What a nanobody needs in order to hold an acidic helix

One glutamate sits at the heart of this site. It lies on a target helix lined with other acidic residues, and several side chains of the binder crowd around it. The target is an RNA-directed DNA polymerase from Pentapetalae, and the stretch used here may be only one domain of it. The binder is a nanobody, numbered straight along the chain shown. All structures and outcomes here come from a computer model, not from the bench, so whether any of these designs really binds is unknown.

The target sequence: MCTIRQLIVKLANKSRRSFQYVDKEELIIAHMDGGVDVFIKPPQGWPLSMSALKLVSLRSSDQNAKGISLSLLSKVEEAADSLDVDIRKSITDFVDGIEEILLEKMRADLH

The starting nanobody: QVQLVESGGGLVQAGGSLRLSCAASGRISSPRAMGWFRQAPGKEREFVAVVYKYTGNTDYAHSVKGRFTISRDNAKNTVYLQMNSLKPEDTAVYYCAVGTRPGRSDEYDYWGQGTQVTVSS

Here is the predicted structure of the unmutated complex.
Amino acid sequence: MCTIRQLIVKLANKSRRSFQYVDKEELIIAHMDGGVDVFIKPPQGWPLSMSALKLVSLRSSDQNAKGISLSLLSKVEEAADSLDVDIRKSITDFVDGIEEILLEKMRADLH
Amino acid sequence: QVQLVESGGGLVQAGGSLRLSCAASGRISSPRAMGWFRQAPGKEREFVAVVYKYTGNTDYAHSVKGRFTISRDNAKNTVYLQMNSLKPEDTAVYYCAVGTRPGRSDEYDYWGQGTQVTVSS
């Protein structure tokens, strides 16, 4: 039986993104460009259940996340719930969708 | 090898409508943004409209907002531009573009050959 950790290792080898799994907290962490980390809670039975993933939080990983305020991250977290269910069933699509929201909101703030 | 092929351009009278299409051939890894740009003779190429893959959100140049509508068909890898209430100022070559890093000010990685739109007064 494949563990979530084994699945995340396989995904990391096939993806341009860095992923890790934190056993104690049962969280998947995706590392986005620009120093933002995406914390995701896999639902029970994922990935076999095809249940939608849940965003727990976005966190700035270091001081290199320039132009990314806590209020901006909060707005992105709220908007992530509006992503289509099919997008939220795939961890790579979900993270890509969250990145799209972040970039769009960053551009709006600069105007 | 990715090719973007525009169609639907032509000559139309002011106040008229045109619908542009752009189909991508070949594989595009992560086509996050599909958009339209235009270039009139002697002018810089300018942004017209974009639609994003995951949110479906759209953005428009101020000069076309309310008159143009962008949409995409993800199953066909095709983007459309419905142009209504056309003005002579809309006369330009229209280019389809695809970006793997979304945003209208970001680099677009793939460009079409262009289709001419001419609006007569």
């Amino acid at each position: 039986m494949c563990t979530i950790r084994q699945l995340i290792v396989k995904l990391a080898n096939k993806s341009r993104r860095s992923f890790q799994y934190v056993d104690k907290e049962e969280l998947i962490i995706a590392h986005m460009d620009g120093g933002v980390d995406v914390f995701i809670k896999p639902p029970q039975g994922w990935p076999l259940s095809m249940s939608a993933l849940k965003l727990v939080s976005l966190r700035s990983s270091d001081q290199n996340a320039k132009g990314i305020s806590l209020s901006l991250l909060s707005k992105v977290e709220e908007a992530a719930d509006s992503l289509d269910v099919d997008i939220r069933k795939s961890i790579t699509d979900f993270v890509d969708g969250i990145e799209e929201i972040l970039l769009e909101k960053m551009r709006a703030d600069l105007h | 090898q990715v090719q973007l092929v525009e169609s639907g351009g032509g000559l139309v009278q002011a106040g008229g409508s045109l619908r542009l299409s752009c189909a991508a051939s070949g594989r595009i890894s992560s086509p996050r943004a599909m958009g339209w740009f235009r270039q009139a003779p002697g002018k810089e190429r300018e942004f017209v409209a974009v639609v994003y893959k995951y949110t479906g959100n759209t953005d428009y140049a101020h000069s076309v907002k309310g008159r143009f509508t962008i949409s995409r068909d993800n199953a066909k890898n095709t983007v459309y531009l419905q142009m209504n209430s056309l003005k002579p100022e809309d006369t330009a070559v229209y280019y389809c573009a695809v970006g793997t890093r979304p945003g209208r000010s970001d680099e677009y990685d793939y460009w079409g050959q262009g289709t001419q739109v001419t609006v007569s007064s």

That glutamate is target Glu100. In the starting design, binder Tyr52, Tyr54 and Thr55, all in CDR2, pack against it. Tyr54 also reaches target Ile87, Asp93, Asp96 and Gly97, and hydrogen-bonds to both aspartates. Binder Asn57 hydrogen-bonds to target Glu104. In CDR1, binder Arg32 forms salt bridges with target Asp96 and Glu99, though target Arg16 and Arg17 put like charge nearby. In CDR3, binder Arg104 sits close to target Arg107, another pairing of like charges.

What's the predicted binding verdict on Lys53 to Arg with Gly103 to Ser?
Result: Favorable, with plainly stronger predicted binding; this becomes the best design so far. Lys53 only grazed target Glu100, whereas Arg53 makes a backbone hydrogen bond to it. Residue 103 shifts from a light touch on target Arg107 to a light touch on target Leu103. Binder Tyr52, itself unchanged, gains a hydrogen bond to target Arg107. The firmer hold around CDR2 probably helps, but the two mutations can't be separated.

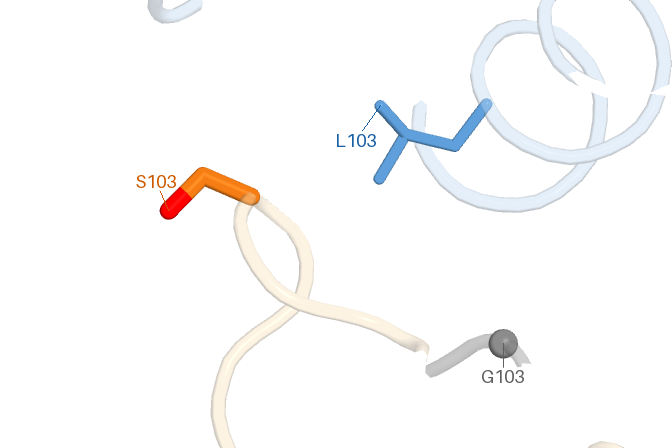
Gly103 to Ser beside target Leu103, with the old side chain gray, the new one orange and the target residue blue. Each close-up shows one of several predicted models, with close polar atoms joined by dashes; the text counts only contacts that most of the models share.

Relative to the best design so far, would Tyr52 to Ile with Gly56 to Tyr be expected to raise or lower binding to the target?
Result: Lower it, by a large margin in the prediction, so neither mutation is kept. Tyr52 had packed on target Glu100 and hydrogen-bonded to target Arg107, while Gly56 merely brushed Glu100. With both changed, the model no longer settles on a trustworthy arrangement. Isoleucine has no polar group to offer these charged neighbors, a likely part of the problem, though the bulkier residue at 56 may matter too.

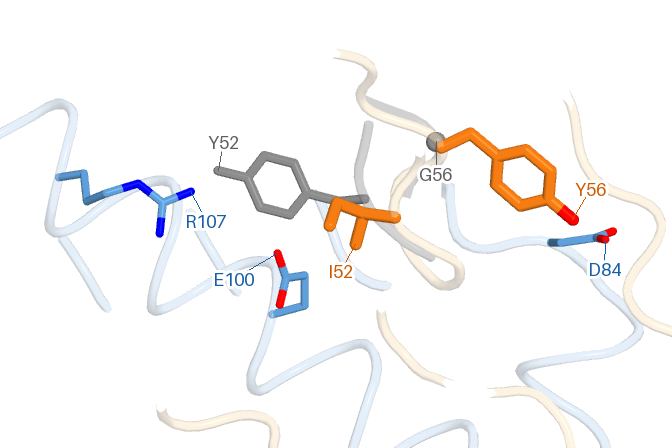
Tyr52 to Ile and Gly56 to Tyr, with target Asp84, Glu100 and Arg107.

What happens to predicted affinity for the target when Tyr54 to Trp, Gly56 to Ser and Ser105 to Arg are introduced together?
Result: Affinity falls sharply in the model, and the best design so far stands. Tyr54 was the broadest contact in CDR2, touching five target residues and hydrogen-bonding to Asp93 and Asp96. The new design gives no reliable pose, so its contacts can't be read. Tryptophan is aromatic too, but larger, and may fit poorly where tyrosine sat; the other two mutations could share the blame.

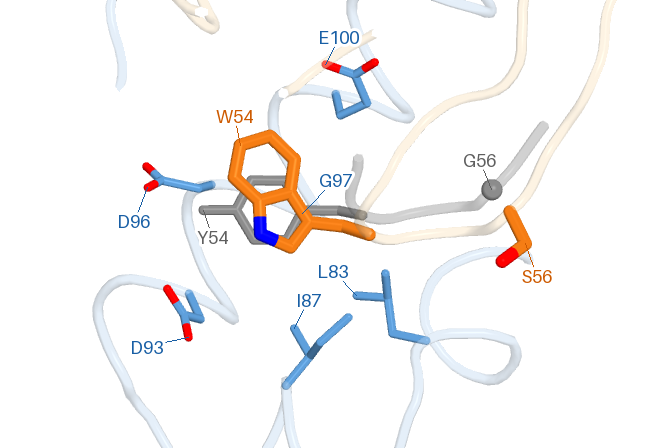
Tyr54 to Trp and Gly56 to Ser, with target Leu83, Ile87, Asp93, Asp96, Gly97 and Glu100.

What's the predicted verdict on Tyr52 to Ile with Arg53 to Lys?
Result: Unfavorable, with much weaker predicted binding; both are dropped. Tyr52 loses its place against target Glu100 and Arg107, and Arg53 its backbone hydrogen bond to Glu100, because again no dependable pose emerges. Lysine keeps the positive charge at 53, so the greasy isoleucine at 52 is the more natural suspect, but this design doesn't prove it.

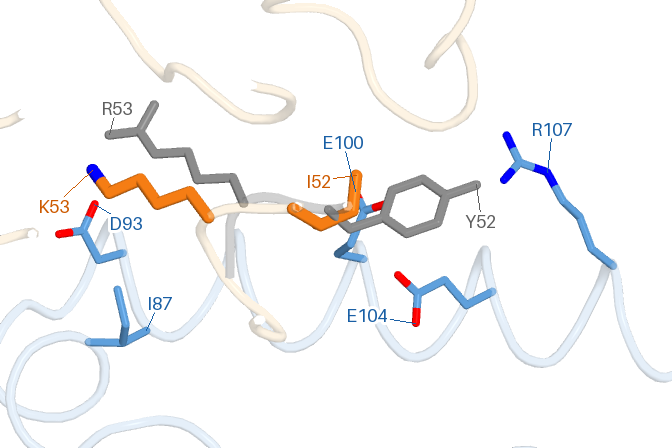
Tyr52 to Ile and Arg53 to Lys, with target Ile87, Asp93, Glu100, Glu104 and Arg107.

Relative to the best design so far, would Tyr52 to Arg with Arg104 to Ile be expected to raise or lower binding?
Result: Raise it, plainly, according to the prediction; both mutations carry forward. Arg52 now packs on target Glu104, though it also sits near the like charge of target Arg107. At 104, an arginine with no steady contact gives way to an isoleucine that packs on target Met106 and Arg107 and adds a backbone hydrogen bond to Arg107. There are costs: Arg53 loses its backbone bond to Glu100, and Tyr54 its bond to Asp93. A plausible reason for the net gain is that positive charge moves toward an acidic residue while a greasy side chain meets Met106.

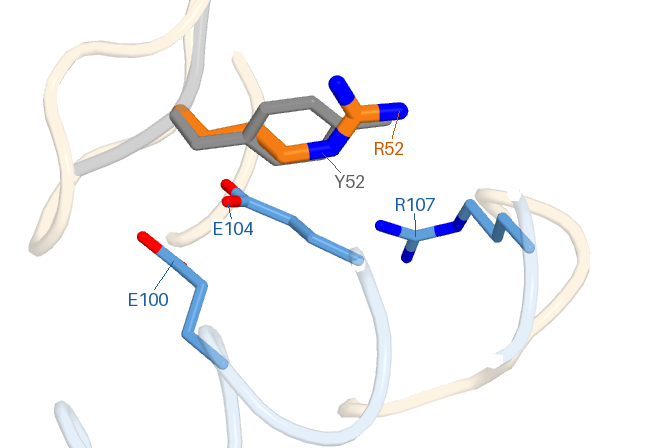
Tyr52 to Arg, with target Glu100, Glu104 and Arg107.

What happens to predicted affinity when Pro102 to Thr and Ile104 to Met are introduced?
Result: Affinity falls by a large step in the model, and the best design so far is unchanged. The contacts don't explain this. Thr102 still packs on target Glu99, as Pro102 did. Met104 keeps everything Ile104 had and also reaches target Leu110. Tyr54 even regains its hydrogen bond to Asp93.

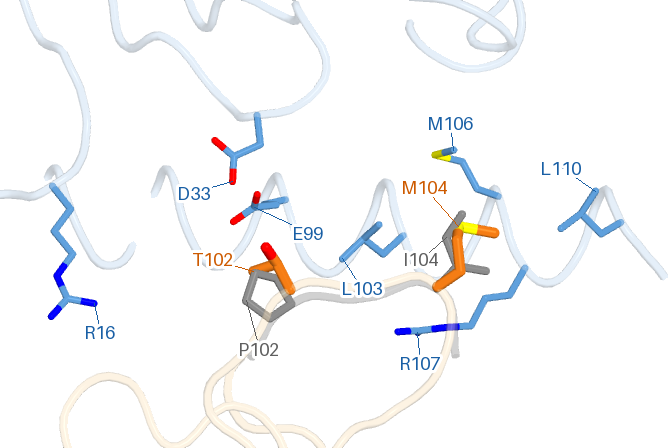
Pro102 to Thr and Ile104 to Met, with target residues including Glu99, Leu103, Met106, Arg107 and Leu110.

What's the predicted verdict on Tyr54 to Phe with Ile104 to Glu?
Result: Unfavorable, with far weaker predicted binding, so neither is kept. Phe54 covers the same five target residues as Tyr54 and keeps the backbone bond to Glu100, but loses the hydrogen bond to Asp96. Glu104 keeps only its backbone bond to target Arg107 and no longer packs there or on Met106. A charged side chain is probably a poor partner for Met106, though the lost hydroxyl at 54 may count as well.

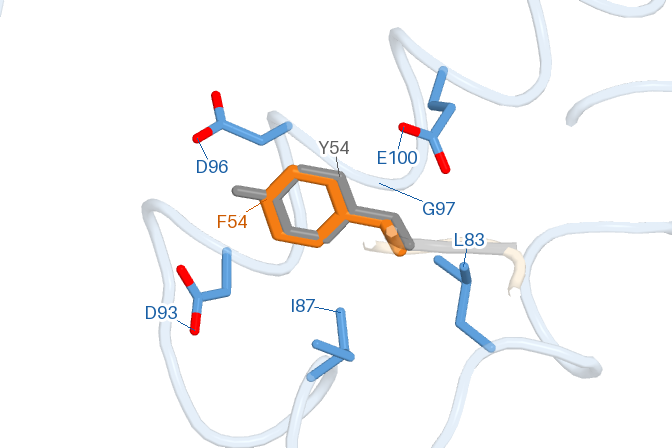
Tyr54 to Phe, with target Leu83, Ile87, Asp93, Asp96, Gly97 and Glu100.

Relative to the best design so far, would Arg52 to Lys with Thr55 to Asp be expected to raise or lower binding?
Result: Lower it, and heavily, in the prediction; both are set aside. Thr55 had hydrogen-bonded to target Glu100 and Glu104 and packed on both, and Arg52 had packed on Glu104. The modelled complex with the new pair is too uncertain to read. Aspartate would bring negative charge up to two glutamates, so repulsion is a fair inference.

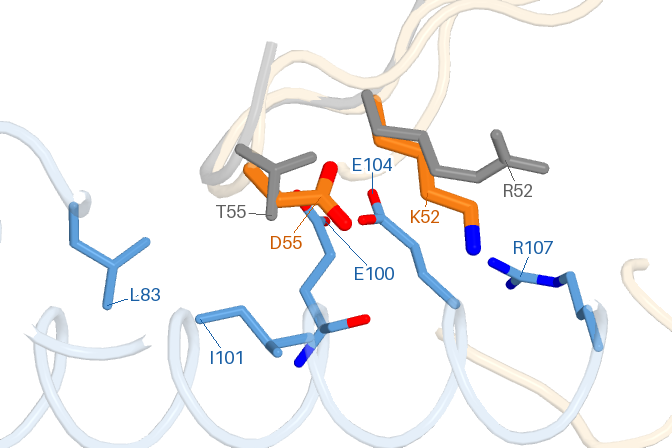
Arg52 to Lys and Thr55 to Asp, laid onto the earlier design's pose, with target Leu83, Glu100, Ile101, Glu104 and Arg107.

What happens to predicted affinity when Pro31 to Ile, Ser105 to Asn and Tyr108 to Phe are introduced?
Result: Affinity holds about steady in the model, and the best design so far stays as it was. None of the three positions has a steady target contact before or after, which fits the flat outcome. Elsewhere the contacts trade places: Arg32 and Tyr54 gain bonds to target Asp96 and Asp93, while Asn57 loses its bond to Glu104 and Pro102 its packing on Glu99.

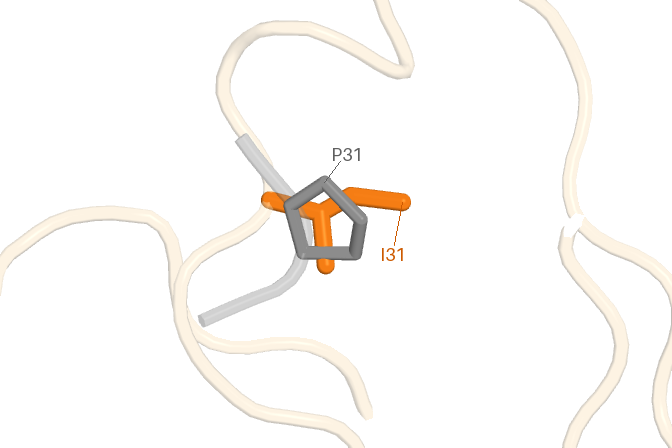
Pro31 to Ile, with no target residue close enough to be drawn.

What's the predicted verdict on Arg52 to Tyr with Ser103 to Asp?
Result: Unfavorable, with much weaker predicted binding; the arginine and serine stay. Tyr52 packs on target Glu100 rather than Glu104. Asp103 loses the backbone hydrogen bond that Ser103 made to target Arg107, and two neighbors let go of Arg107 as well: Ile104 its backbone bond, Asp106 its salt bridge. The weakened grip on Arg107 likely contributes, whichever mutation causes it.

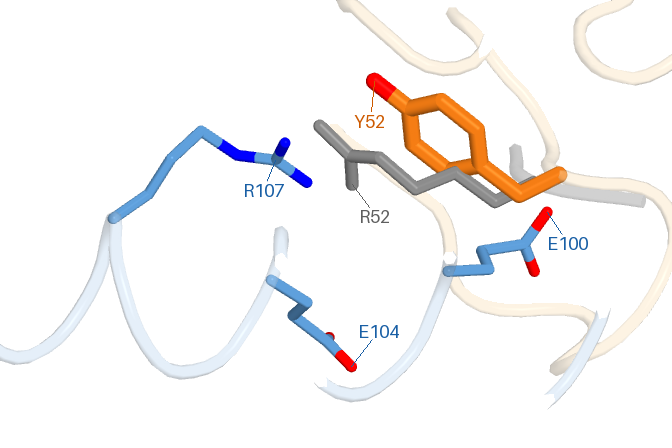
Arg52 to Tyr, with target Glu100, Glu104 and Arg107.

Relative to the best design so far, would Arg32 to Phe with Ile104 to Thr be expected to raise or lower binding?
Result: Lower it, by a wide predicted margin, so both are discarded. Arg32 had salt bridges to target Asp96 and Glu99; Phe32 only skims Glu100. Thr104 still packs on target Met106 but no longer on Arg107. New salt bridges from binder Arg52 to Glu104 and Arg53 to Asp93 don't make up the difference. Phenylalanine has no charge to answer the acids, the likeliest single reason.

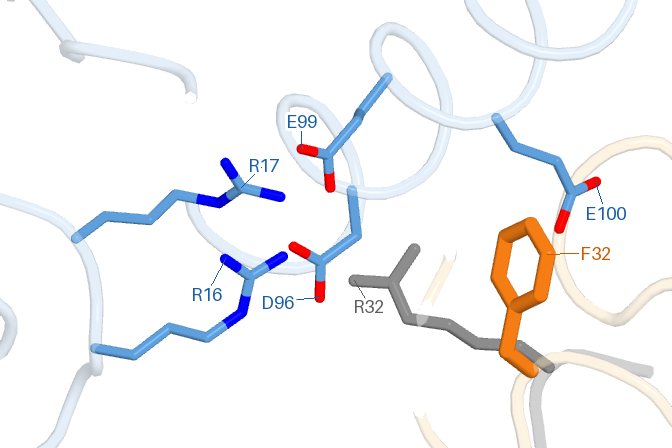
Arg32 to Phe, with target Arg16, Arg17, Asp96, Glu99 and Glu100.

What happens to predicted affinity when Arg32 to Ser, Arg52 to Phe and Asn57 to Arg are introduced?
Result: Affinity falls steeply in the model, and nothing is carried forward. Two arginines that faced target acids disappear, and Asn57, which hydrogen-bonded to Glu104, is replaced too. The model offers no firm placement for the result. Losing positive charge at 32 and 52 probably hurts, and the new arginine at 57 evidently doesn't compensate.

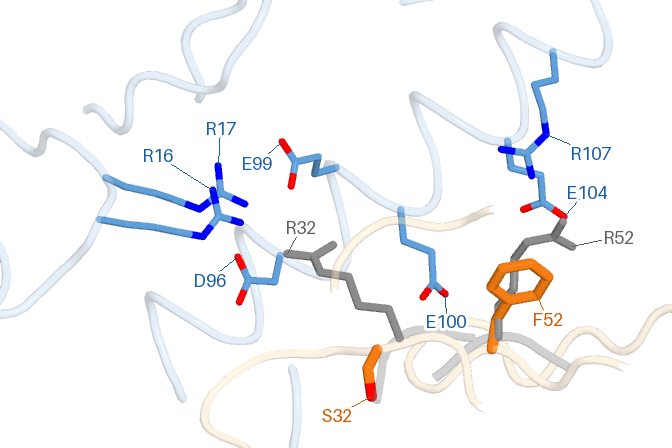
Arg32 to Ser and Arg52 to Phe, with target residues including Asp96, Glu99, Glu100, Glu104 and Arg107.

What's the predicted verdict on Tyr54 to Lys with Ser103 to Arg?
Result: Unfavorable, with far weaker predicted binding; the best design so far remains. Tyr54's wide contact and Ser103's backbone bond to target Arg107 can't be traced in the new design, whose pose is unreliable. Lysine's charge might seem welcome among acids, but it lacks tyrosine's ring, a likely loss. Arg103 would also add positive charge near Arg107.

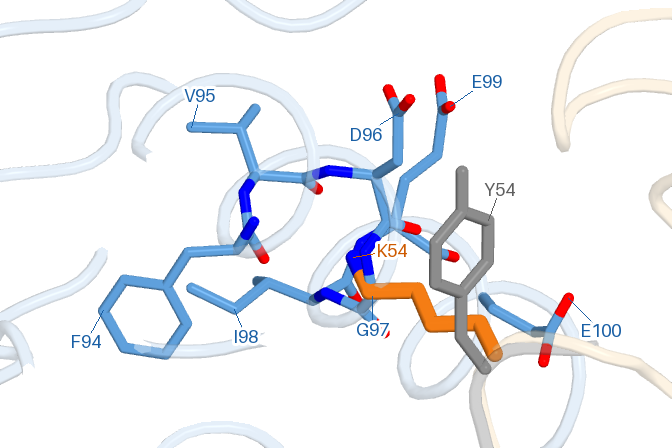
Tyr54 to Lys, laid onto the earlier design's pose, with target residues including Asp96, Gly97, Glu99 and Glu100.

Relative to the best design so far, would Tyr54 to Arg with Asp106 to Lys be expected to raise or lower binding?
Result: Lower it, strongly, in the prediction, and both are rejected. Tyr54 again gives up its place on the helix, while Asp106 had held target Arg107 in a salt bridge. No trustworthy pose replaces them. Lysine at 106 turns an attraction to Arg107 into a likely repulsion, though the change at 54 may matter as much.

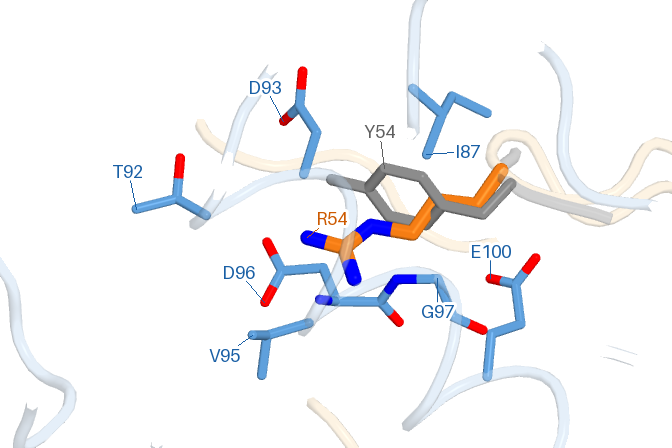
Tyr54 to Arg, laid onto the earlier design's pose, with target residues including Ile87, Asp93, Asp96, Gly97 and Glu100.

What happens to predicted affinity when Arg53 to His, Thr55 to Tyr and Ile104 to Phe are introduced?
Result: Affinity falls a long way in the model, and all three are dropped. Arg53 was only grazing target Glu100, but Thr55 and Ile104 were both well engaged, with Glu100 and Glu104 and with Met106 and Arg107 respectively. The altered complex can't be placed with confidence. Tyrosine is much bulkier than threonine and may crowd position 55, but three mutations at once leave the cause open.

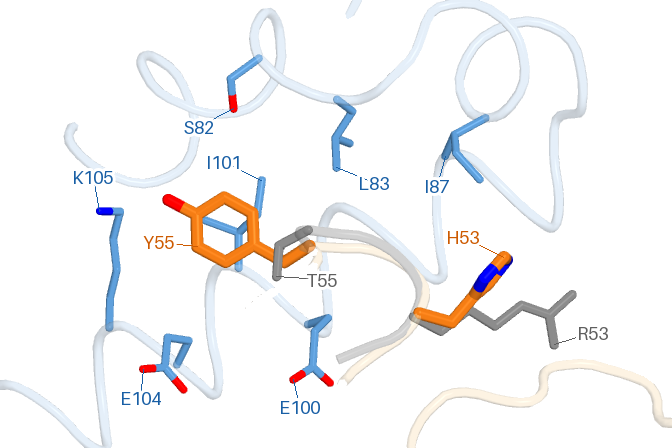
Arg53 to His and Thr55 to Tyr, with target residues including Leu83, Ile87, Glu100, Ile101 and Glu104.

What's the predicted verdict on Arg53 to Tyr with Ile104 to Ser?
Result: Unfavorable, with much weaker predicted binding; neither is retained. Tyr53 just grazes target Ile87. Ser104 barely meets target Arg107 and loses Met106 altogether, as expected for a small polar side chain. CDR2 loosens too: Tyr54 and Thr55 lose their backbone bonds to Glu100, and Thr55 its side-chain bond there. A new Arg32 salt bridge to Glu100 doesn't offset this.

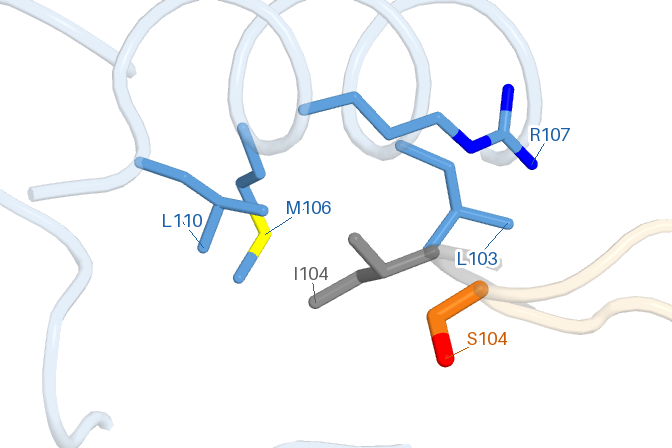
Ile104 to Ser, with target Leu103, Met106, Arg107 and Leu110.

Relative to the best design so far, would Arg53 to His with Ile104 to Trp be expected to raise or lower binding?
Result: Lower it, again by a large predicted margin, so the best design so far holds. Trp104 packs on target Met106, Arg107 and Leu110 and keeps its backbone bond, so contact at 104 isn't what is missing. His53 only touches Ile87 lightly, and the same Tyr54 and Thr55 bonds to Glu100 vanish. That loss is the likelier reason, but the contacts don't show which mutation brings it about.

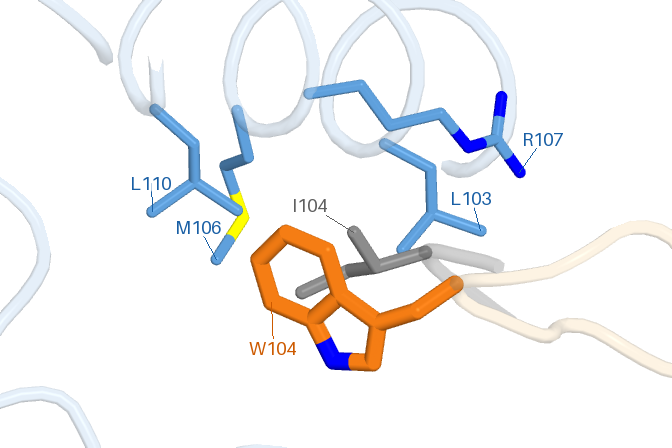
Ile104 to Trp, with target Leu103, Met106, Arg107 and Leu110.

What happens to predicted affinity when Ile28 to Thr, Gly99 to Ile and Ser105 to Asn are introduced?
Result: Affinity rises plainly in the model, and all three carry forward into a new best design so far. None of these residues steadily touches the target, before or after, so any benefit must be indirect. Arg32 now packs on target Asp96, Arg53 forms a salt bridge with Asp93, and Ile104 reaches Leu110, while Thr55 loses its packing on Ile101. Which mutation matters most is unresolved.

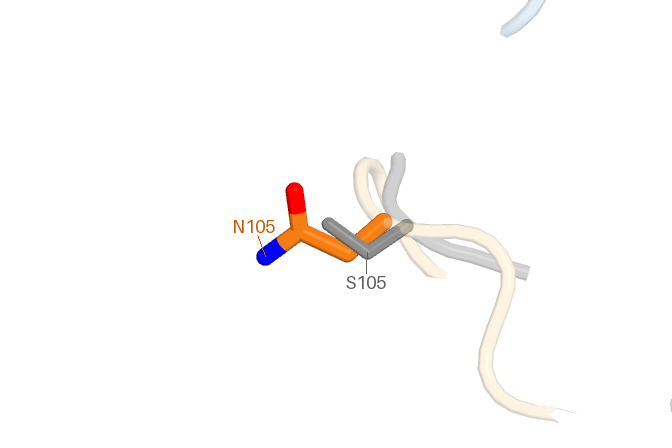
Ser105 to Asn, with no target residue close enough to be drawn.

What's the predicted verdict on Tyr54 to Phe with Thr55 to Val?
Result: Unfavorable, with far weaker predicted binding; the tyrosine and threonine stay. Phe54 still covers its five target residues but loses both the bond to Asp96 and the backbone bond to Glu100. Val55 drops all its hydrogen bonds and only skims Ile101 and Glu104. Both mutations remove a hydroxyl from an acidic surface, which probably explains much of the fall.

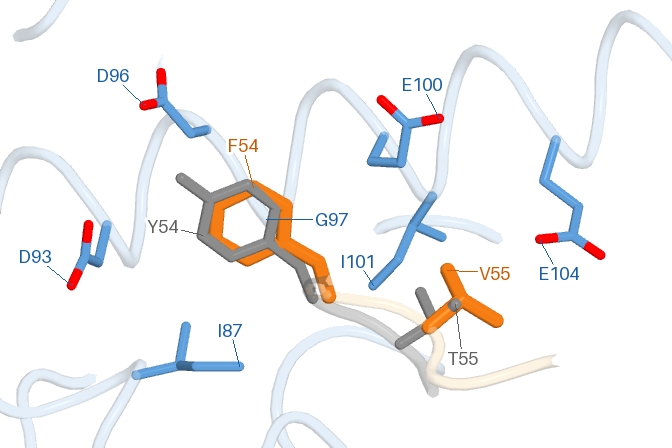
Tyr54 to Phe and Thr55 to Val, with target residues including Asp93, Asp96, Glu100, Ile101 and Glu104.

The overall best is therefore the design carrying Ile28 to Thr, Tyr52 to Arg, Lys53 to Arg, Gly99 to Ile, Gly103 to Ser, Arg104 to Ile and Ser105 to Asn. It is predicted to bind far better than the start.

The final nanobody: QVQLVESGGGLVQAGGSLRLSCAASGRTSSPRAMGWFRQAPGKEREFVAVVRRYTGNTDYAHSVKGRFTISRDNAKNTVYLQMNSLKPEDTAVYYCAVITRPSINDEYDYWGQGTQVTVSS

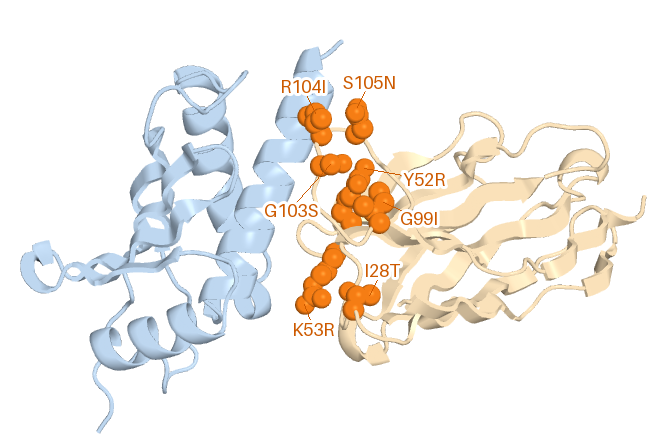
The whole final complex, target pale blue and binder pale orange, with the side chains that differ from the start as orange spheres.

What does this target want from a binder? Every design changed at least two residues, so these lessons are what the predictions favor, not proof about single positions. Against the acidic helix, they favor positive charge at binder positions 32, 52 and 53: Arg32 for target Asp96 and Glu99, Arg52 beside Glu100, and Arg53 for Asp93. Arginine looks safer than lysine at 52 and 53, though lysine was only tried alongside other changes.

Position 54 favors tyrosine, which joins a broad aromatic face to a hydroxyl. Phenylalanine, tryptophan, lysine and arginine all came with large predicted losses. Position 55 favors threonine, small and able to hydrogen-bond; aspartate, tyrosine and valine fared badly in company. Asn57 adds a bond to Glu104 and is best left alone.

Around target Met106, Arg107 and Leu110, the predictions favor isoleucine at 104. More contact isn't automatically better, since methionine and tryptophan reached further and their designs still fell. Ser103 and Asp106 help hold Arg107, so added positive charge there looks unwise. Avoid negative charge facing the glutamates, and avoid trading away the hydroxyls at 54 and 55. Residues away from the interface deserve attention too: they can leave predicted binding flat or, in the right combination, improve it.